# Substitutions in a nanobody against a Microbacterium three-helix bundle

Our target is a three-helix bundle dimerization domain-containing protein from Microbacterium.

Target sequence: MSATNPHDEYEALLYATERLLRRFPDVAEEAILQLIAGEVATFDHAKFRDYVPVLVEGRVRRQLQRTARGTAADTLLAS

Starting nanobody, numbered sequentially along the chain: DVQLVESGGGLVQPGGSLRLSCAASESFIRGNAMAWYRQGPGEQRELVAVIDDDGEADYADSVKGRFTISRDNAKNMVYLLMSNLRPEDTAVYYCNRGRSSPWGQGTQVTVSS

Predicted complex (target, then binder):
Amino acid sequence: MSATNPHDEYEALLYATERLLRRFPDVAEEAILQLIAGEVATFDHAKFRDYVPVLVEGRVRRQLQRTARGTAADTLLAS
Amino acid sequence: DVQLVESGGGLVQPGGSLRLSCAASESFIRGNAMAWYRQGPGEQRELVAVIDDDGEADYADSVKGRFTISRDNAKNMVYLLMSNLRPEDTAVYYCNRGRSSPWGQGTQVTVSS
Repeated sequence: MSATNPHDEYEALLYATERLLRRFPDVAEEAILQLIAGEVATFDHAKFRDYVPVLVEGRVRRQLQRTARGTAADTLLAS
Repeated sequence: DVQLVESGGGLVQPGGSLRLSCAASESFIRGNAMAWYRQGPGEQRELVAVIDDDGEADYADSVKGRFTISRDNAKNMVYLLMSNLRPEDTAVYYCNRGRSSPWGQGTQVTVSS
């Protein structure tokens, strides 16, 4: 985990994307990219951007984890 | 002008706990993600934990499960609860909203048997 400057922010977001794709192989790449872009947009007006890649990755990861957990729960209930 | 002050460090044995505090001005902290960093002897300052203004947190792998960052926006405080401390956690700990902002003096944590 490292704080980022503007040049490093893009690179850090690329690595975060790769980690998310690897962790959630059943989720379409486009869906992960859309979630990342949406979370990055919430920081468009942030004055201090050092933690944007870390926070974006964490938010997307938690959203995807909740979706996976909900799907598993729905499956169990249906059986 | 002083915009943040770290405190709560000290000498502790391995396995011990400490709670660090960061008192910041409202204008420094309001609406901003906040983070704890640490700098060990002869090392570069490293990011340890981050918390957004909604309270969601993330951690460096080396401290996950042992450290908890939190904030109290009403009091303009950020905290770092450190548990199961190890000698490698020995460092000066700093709180900040970003690397371009002025740093406080930090608070020394020393973990030694």

All the structures and effects we discuss are computed predictions, not measurements, and real binding may differ.

## N96->D/S101->R

We begin in the nanobody's CDR3, where N96 makes a backbone hydrogen bond to the target's Y51 and S101 grazes its F48. With N96->D/S101->R, predicted binding comes out far weaker than for the starting design, our template. The mutant has no reliable pose. A new charge beside either aromatic ring could be costly, but we cannot separate the substitutions.

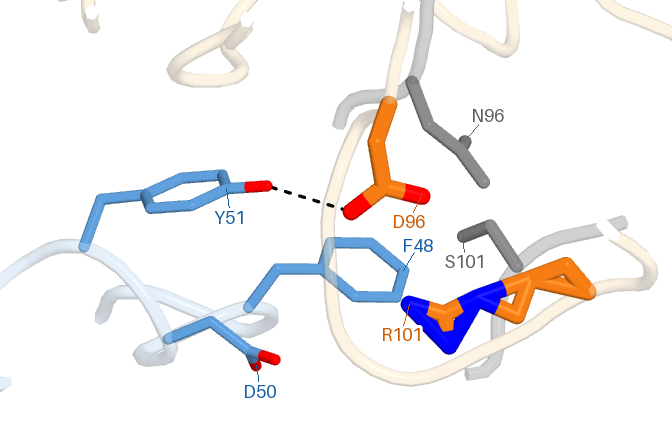
N96->D/S101->R near target F48, D50 and Y51, with old side chains in gray, new ones in orange and target residues in blue. Throughout, dashed lines are the polar contacts of just the one model drawn; a bond that most other predictions lack is treated as absent in the text.

## A35->F

A35, in CDR1, rests against the target's Y51. Given A35->F, the model would expect greatly diminished binding. It finds no convincing placement for the nanobody. Alanine probably leaves room for the tyrosine, and a phenyl ring would compete for that space.

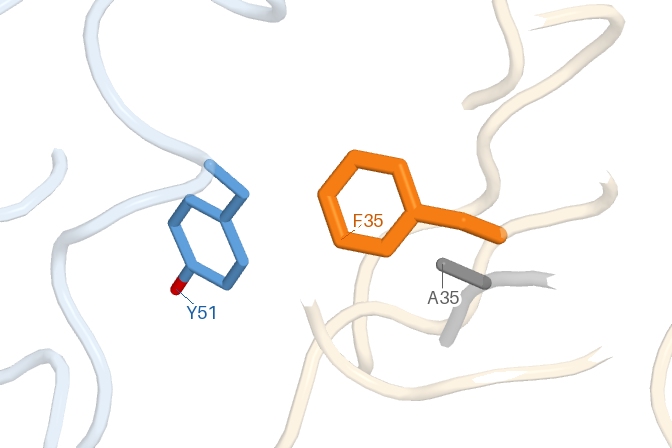
A35->F beside target Y51.

## D58->N/G98->A

In CDR2, D58 lies against the target's V54 and forms salt bridges with its R61 and R62. G98, in CDR3, brushes target D50 and Y51. In the D58->N/G98->A mutant, the predicted interaction is weakened.

N58 still touches V54 and hydrogen-bonds to its backbone and to R61. A98 meets F48, and the backbone of nanobody A57 gains a hydrogen bond to R62. These gains may not repay the lost salt bridges, though the added methyl at 98 could also be responsible.

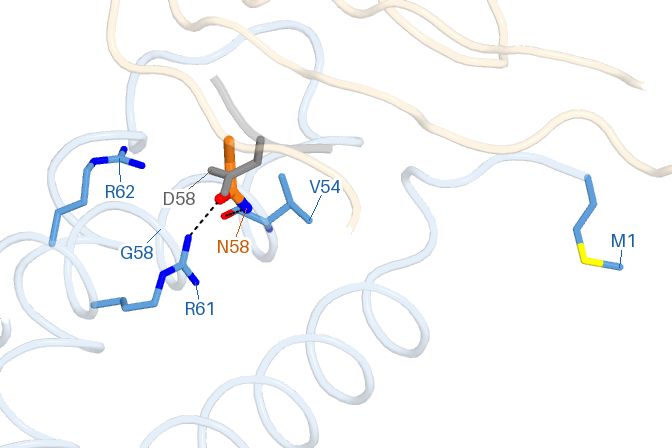
D58->N with target M1, V54, G58, R61 and R62.

## V50->A

The nanobody's V50, in CDR2, sits against target Y51 and L55. V50->A leaves the predicted hold on the target much looser than the template's. No dependable pose emerges. Trimming valine to alanine likely leaves a gap in a hydrophobic contact.

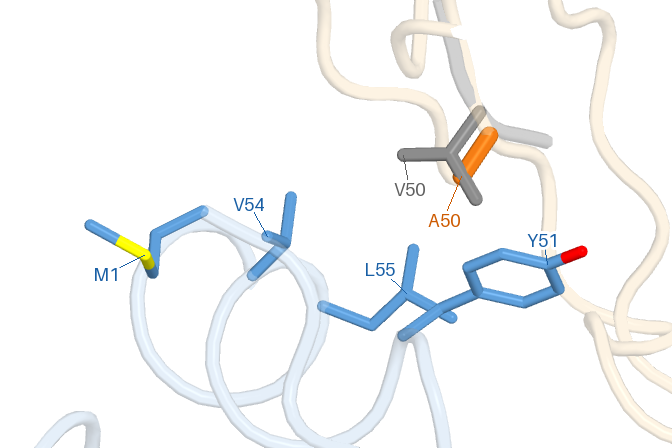
V50->A with target M1, Y51, V54 and L55.

## E56->D/R99->K

E56, in CDR2, leans on the target's R62 and forms a salt bridge with it, while R99, in CDR3, makes a backbone hydrogen bond to target D50. The E56->D/R99->K mutant is predicted to be about as good a binder as the template, which we keep.

D56 pairs with both R59 and R62, and K99 retains the backbone bond. Both substitutions preserve charge, which plausibly explains the tolerance.

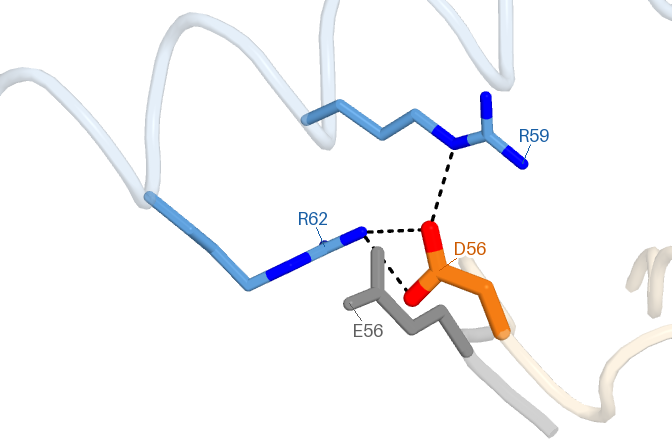
E56->D with target R59 and R62.

## E56->D/R97->S

Again we shorten E56, the partner of target R62, and this time also replace R97, a CDR3 residue lying against target F48. With E56->D/R97->S, modelled binding comes out far weaker than for the template, and the pose is uncertain. Since D56 is tolerated in the previous mutant, suspicion falls on serine, which is probably too short to cover the phenyl ring.

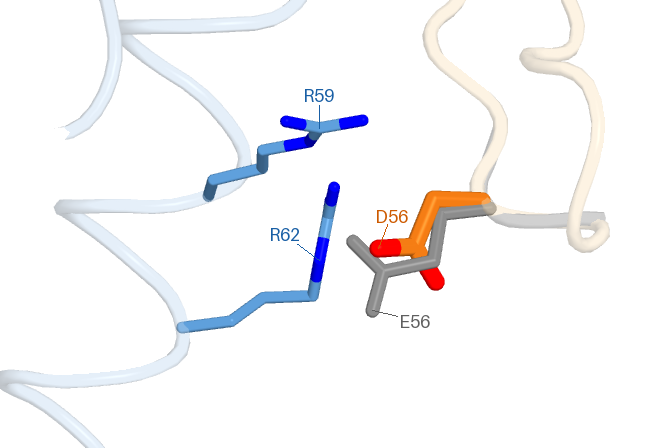
E56->D near target R59 and R62, with the mutant superimposed on the template's pose.

## D52->K

D52, in CDR2, touches the target's L55 and forms a salt bridge with its R59. Given D52->K, the model would expect sharply diminished binding. It cannot settle on a complex. Reversing the charge presumably turns attraction to R59 into repulsion.

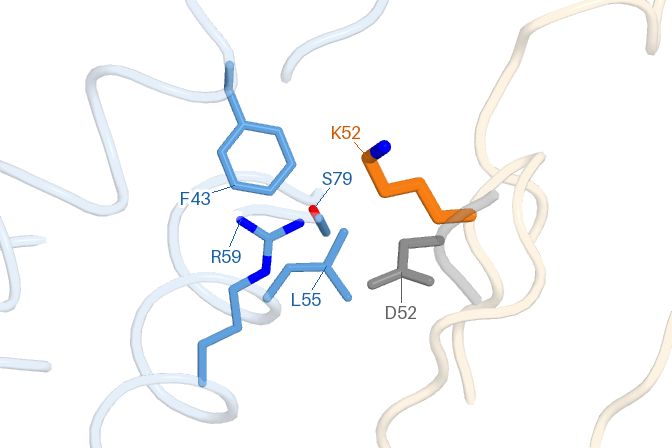
D52->K with target F43, L55, R59 and S79.

## A33->M/G98->L

A33, in CDR1, only skims target Y51 and L55, as G98 skims target D50 and Y51. In the A33->M/G98->L mutant, the predicted interaction is greatly weakened. We get no trustworthy pose. Light contact need not mean spare room, and either larger side chain might crowd Y51.

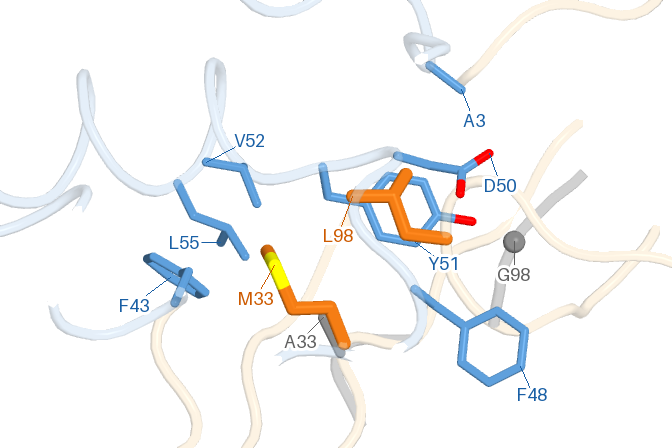
A33->M/G98->L superimposed on the template's pose, with target A3, F43, F48, D50, Y51, V52 and L55.

## G98->V

Now we change G98 alone, at the edge of target D50 and Y51. G98->V leaves the predicted hold much looser than the template's, with no clear placement on the target. Every mutant with a side chain here has fared worse, and this one isolates the effect. The loop may need glycine's small size or its backbone freedom.

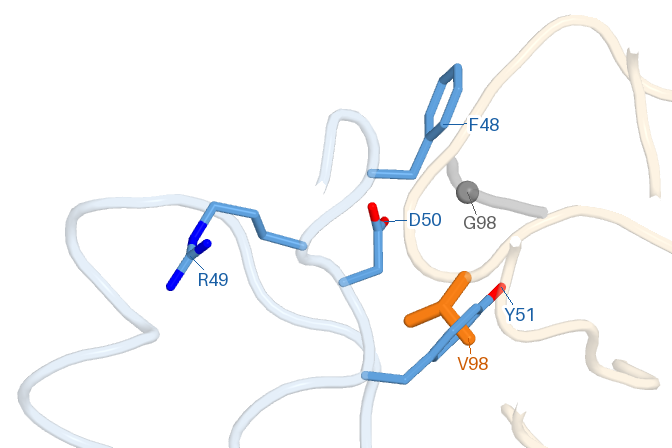
G98->V superimposed on the template's pose, with target F48, R49, D50 and Y51.

## R97->L/S101->G

Both residues face the target's F48, R97 closely and S101 only marginally. The R97->L/S101->G mutant is predicted to be a far worse binder than the template. Its pose is unresolved. Leucine may be a poor replacement for arginine's long chain and flat, charged tip, although glycine at 101 could also loosen the loop.

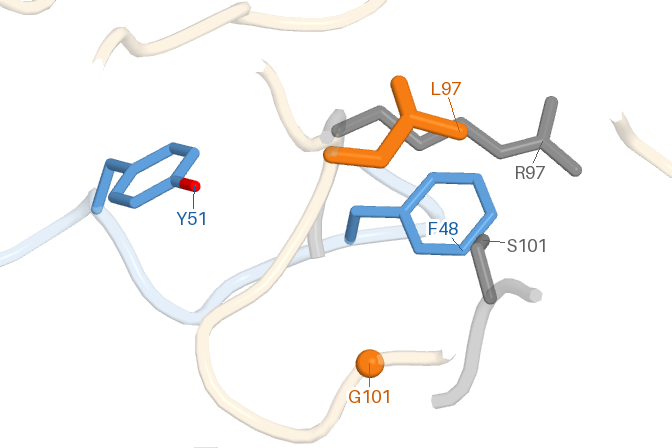
R97->L/S101->G with target F48 and Y51.

## Y59->M

Y59, in CDR2, has no consistent contact with the target. With Y59->M, predicted binding comes out stronger than for the template, so this mutant becomes our new template. M59 has no consistent contact either, and the contacts therefore do not explain the gain.

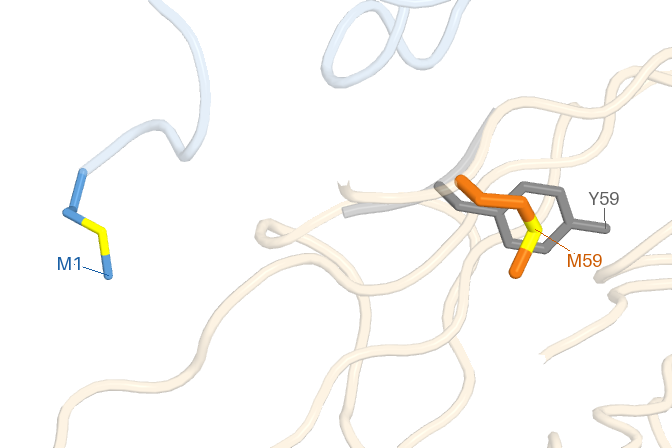
Y59->M with target M1.

## N32->W/A57->W

N32, in CDR1, brushes target K47 and F48, and A57, in CDR2, brushes target R62. Given N32->W/A57->W, the model would expect greatly diminished binding. It offers no firm pose. Tryptophan may be too bulky at either site, and we cannot tell which matters.

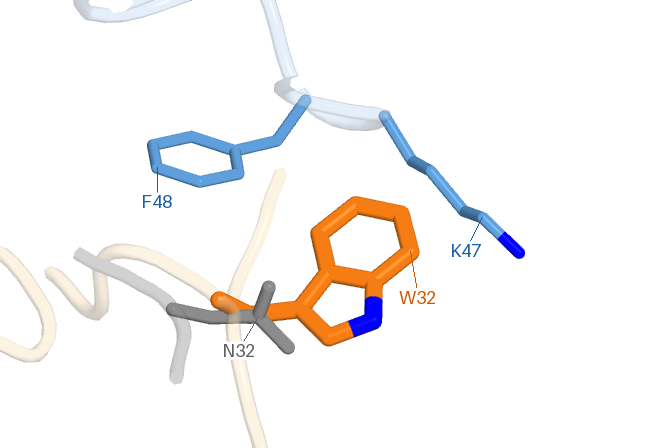
N32->W with target K47 and F48.

## D58->E/R99->Q

D58 touches target V54 and pairs with R61 and R62. In the current template, R99 has a salt bridge to target D50 as well as its backbone hydrogen bond. In the D58->E/R99->Q mutant, the predicted interaction is strengthened, and we carry both substitutions forward alongside M59.

E58 keeps the contacts that aspartate made. Q99 retains the backbone bond, trades the salt bridge for a hydrogen bond to D50, and reaches target A3. In the nanobody's framework, Y37 now meets A3, and L47 meets S2 and A3. Closer packing against the target's N-terminus may explain the gain, but neither substitution can take the credit alone.

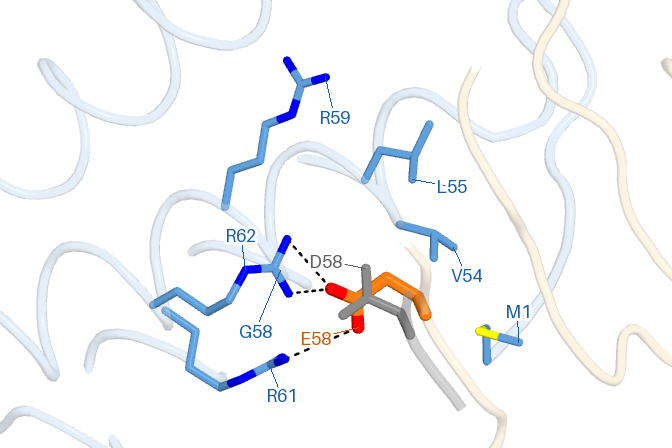
D58->E with target M1, V54, L55, G58, R59, R61 and R62.

## E58->L/M59->L

E58 lies against target V54 and pairs with R61 and R62, while M59 just grazes target M1. E58->L/M59->L leaves the predicted hold much looser than the template's.

L58 keeps the V54 contact but cannot form salt bridges, and L59 makes no lasting contact. Nanobody Y37 also loses target A3, and L47 loses M1 and S2. Together with the asparagine mutant, this suggests that position 58 needs a negative charge, though neither mutant changes it alone.

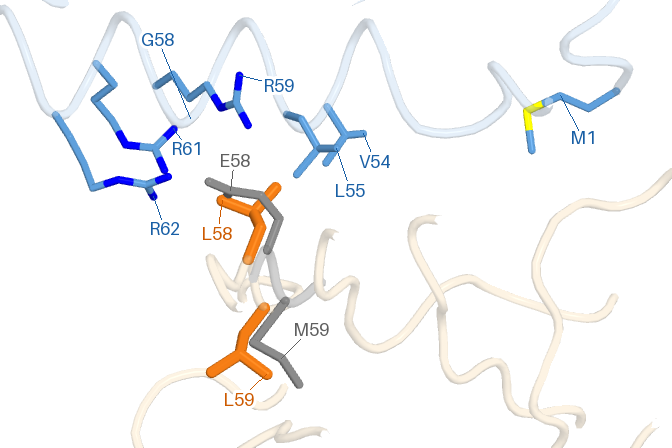
E58->L/M59->L with target M1, V54, L55, G58, R59, R61 and R62.

## N32->Y

In this template, N32 rests against the target's F48. The N32->Y mutant is predicted to be a worse binder than the template. Yet Y32 touches both K47 and F48, and nanobody S101 also closes on F48. The contacts do not explain the loss, although the tryptophan mutant also fits the idea that a large ring is awkward here.

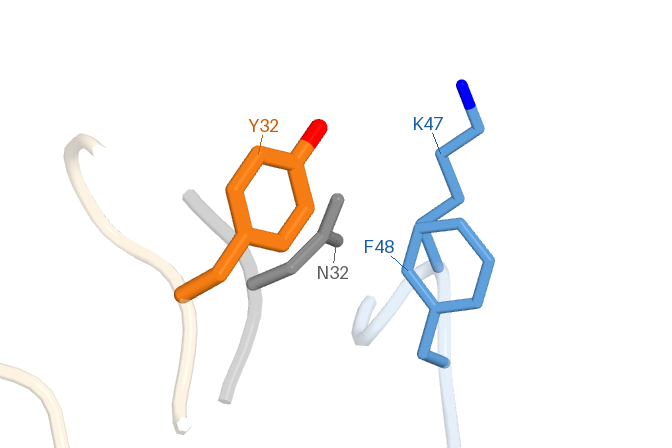
N32->Y with target K47 and F48.

## R97->K

R97 lies against the target's F48. With R97->K, predicted binding comes out far weaker than for the template. K97 still touches F48, nanobody S101 joins it, and Q99 packs against target D50, so no lost contact accounts for the drop. Mutants with serine, leucine and lysine here all fare badly. We can infer that arginine's flat guanidinium group may matter, perhaps by stacking on the ring or supporting the loop.

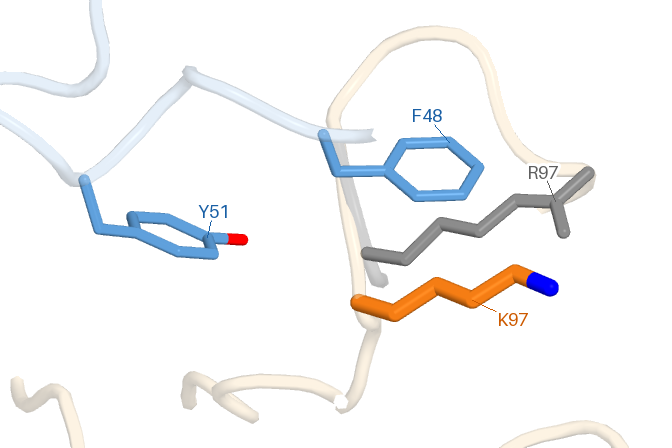
R97->K with target F48 and Y51.

## What this target wants

Our best design carries D58->E/Y59->M/R99->Q. It is predicted to bind better than the starting nanobody, with moderate confidence in the modelled interface.

Final sequence: DVQLVESGGGLVQPGGSLRLSCAASESFIRGNAMAWYRQGPGEQRELVAVIDDDGEAEMADSVKGRFTISRDNAKNMVYLLMSNLRPEDTAVYYCNRGQSSPWGQGTQVTVSS

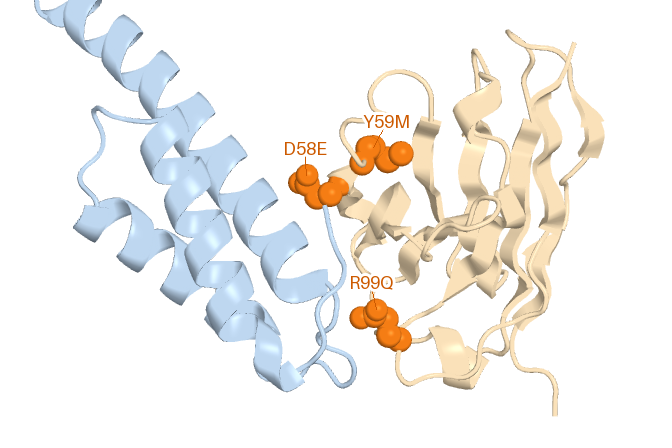
The final complex, with the target in pale blue, the nanobody in pale orange and the side chains that differ from the start as orange spheres.

The predictions favor a close fit around the target's Y51. The nanobody provides it with a small A35, hydrophobic V50 and L47, a hydrogen bond from Y37 and a backbone hydrogen bond at N96. Nearby, they favor arginine at 97 against target F48 and glycine at 98.

Along the target's arginine-rich helix, they favor acidic side chains. In the final model, nanobody D52 and E56 pair with R59, and E58 pairs with R61 and R62. Either acid seems acceptable at 56. Glutamine at 99 suits target D50 and A3, though its benefit is seen only together with E58, and methionine at 59 helps for reasons we cannot see.

The predictions argue against adding bulk at nanobody positions 32, 35 or 98, shrinking V50, removing or reversing the negative charges facing the target's arginines, and replacing R97, even with lysine.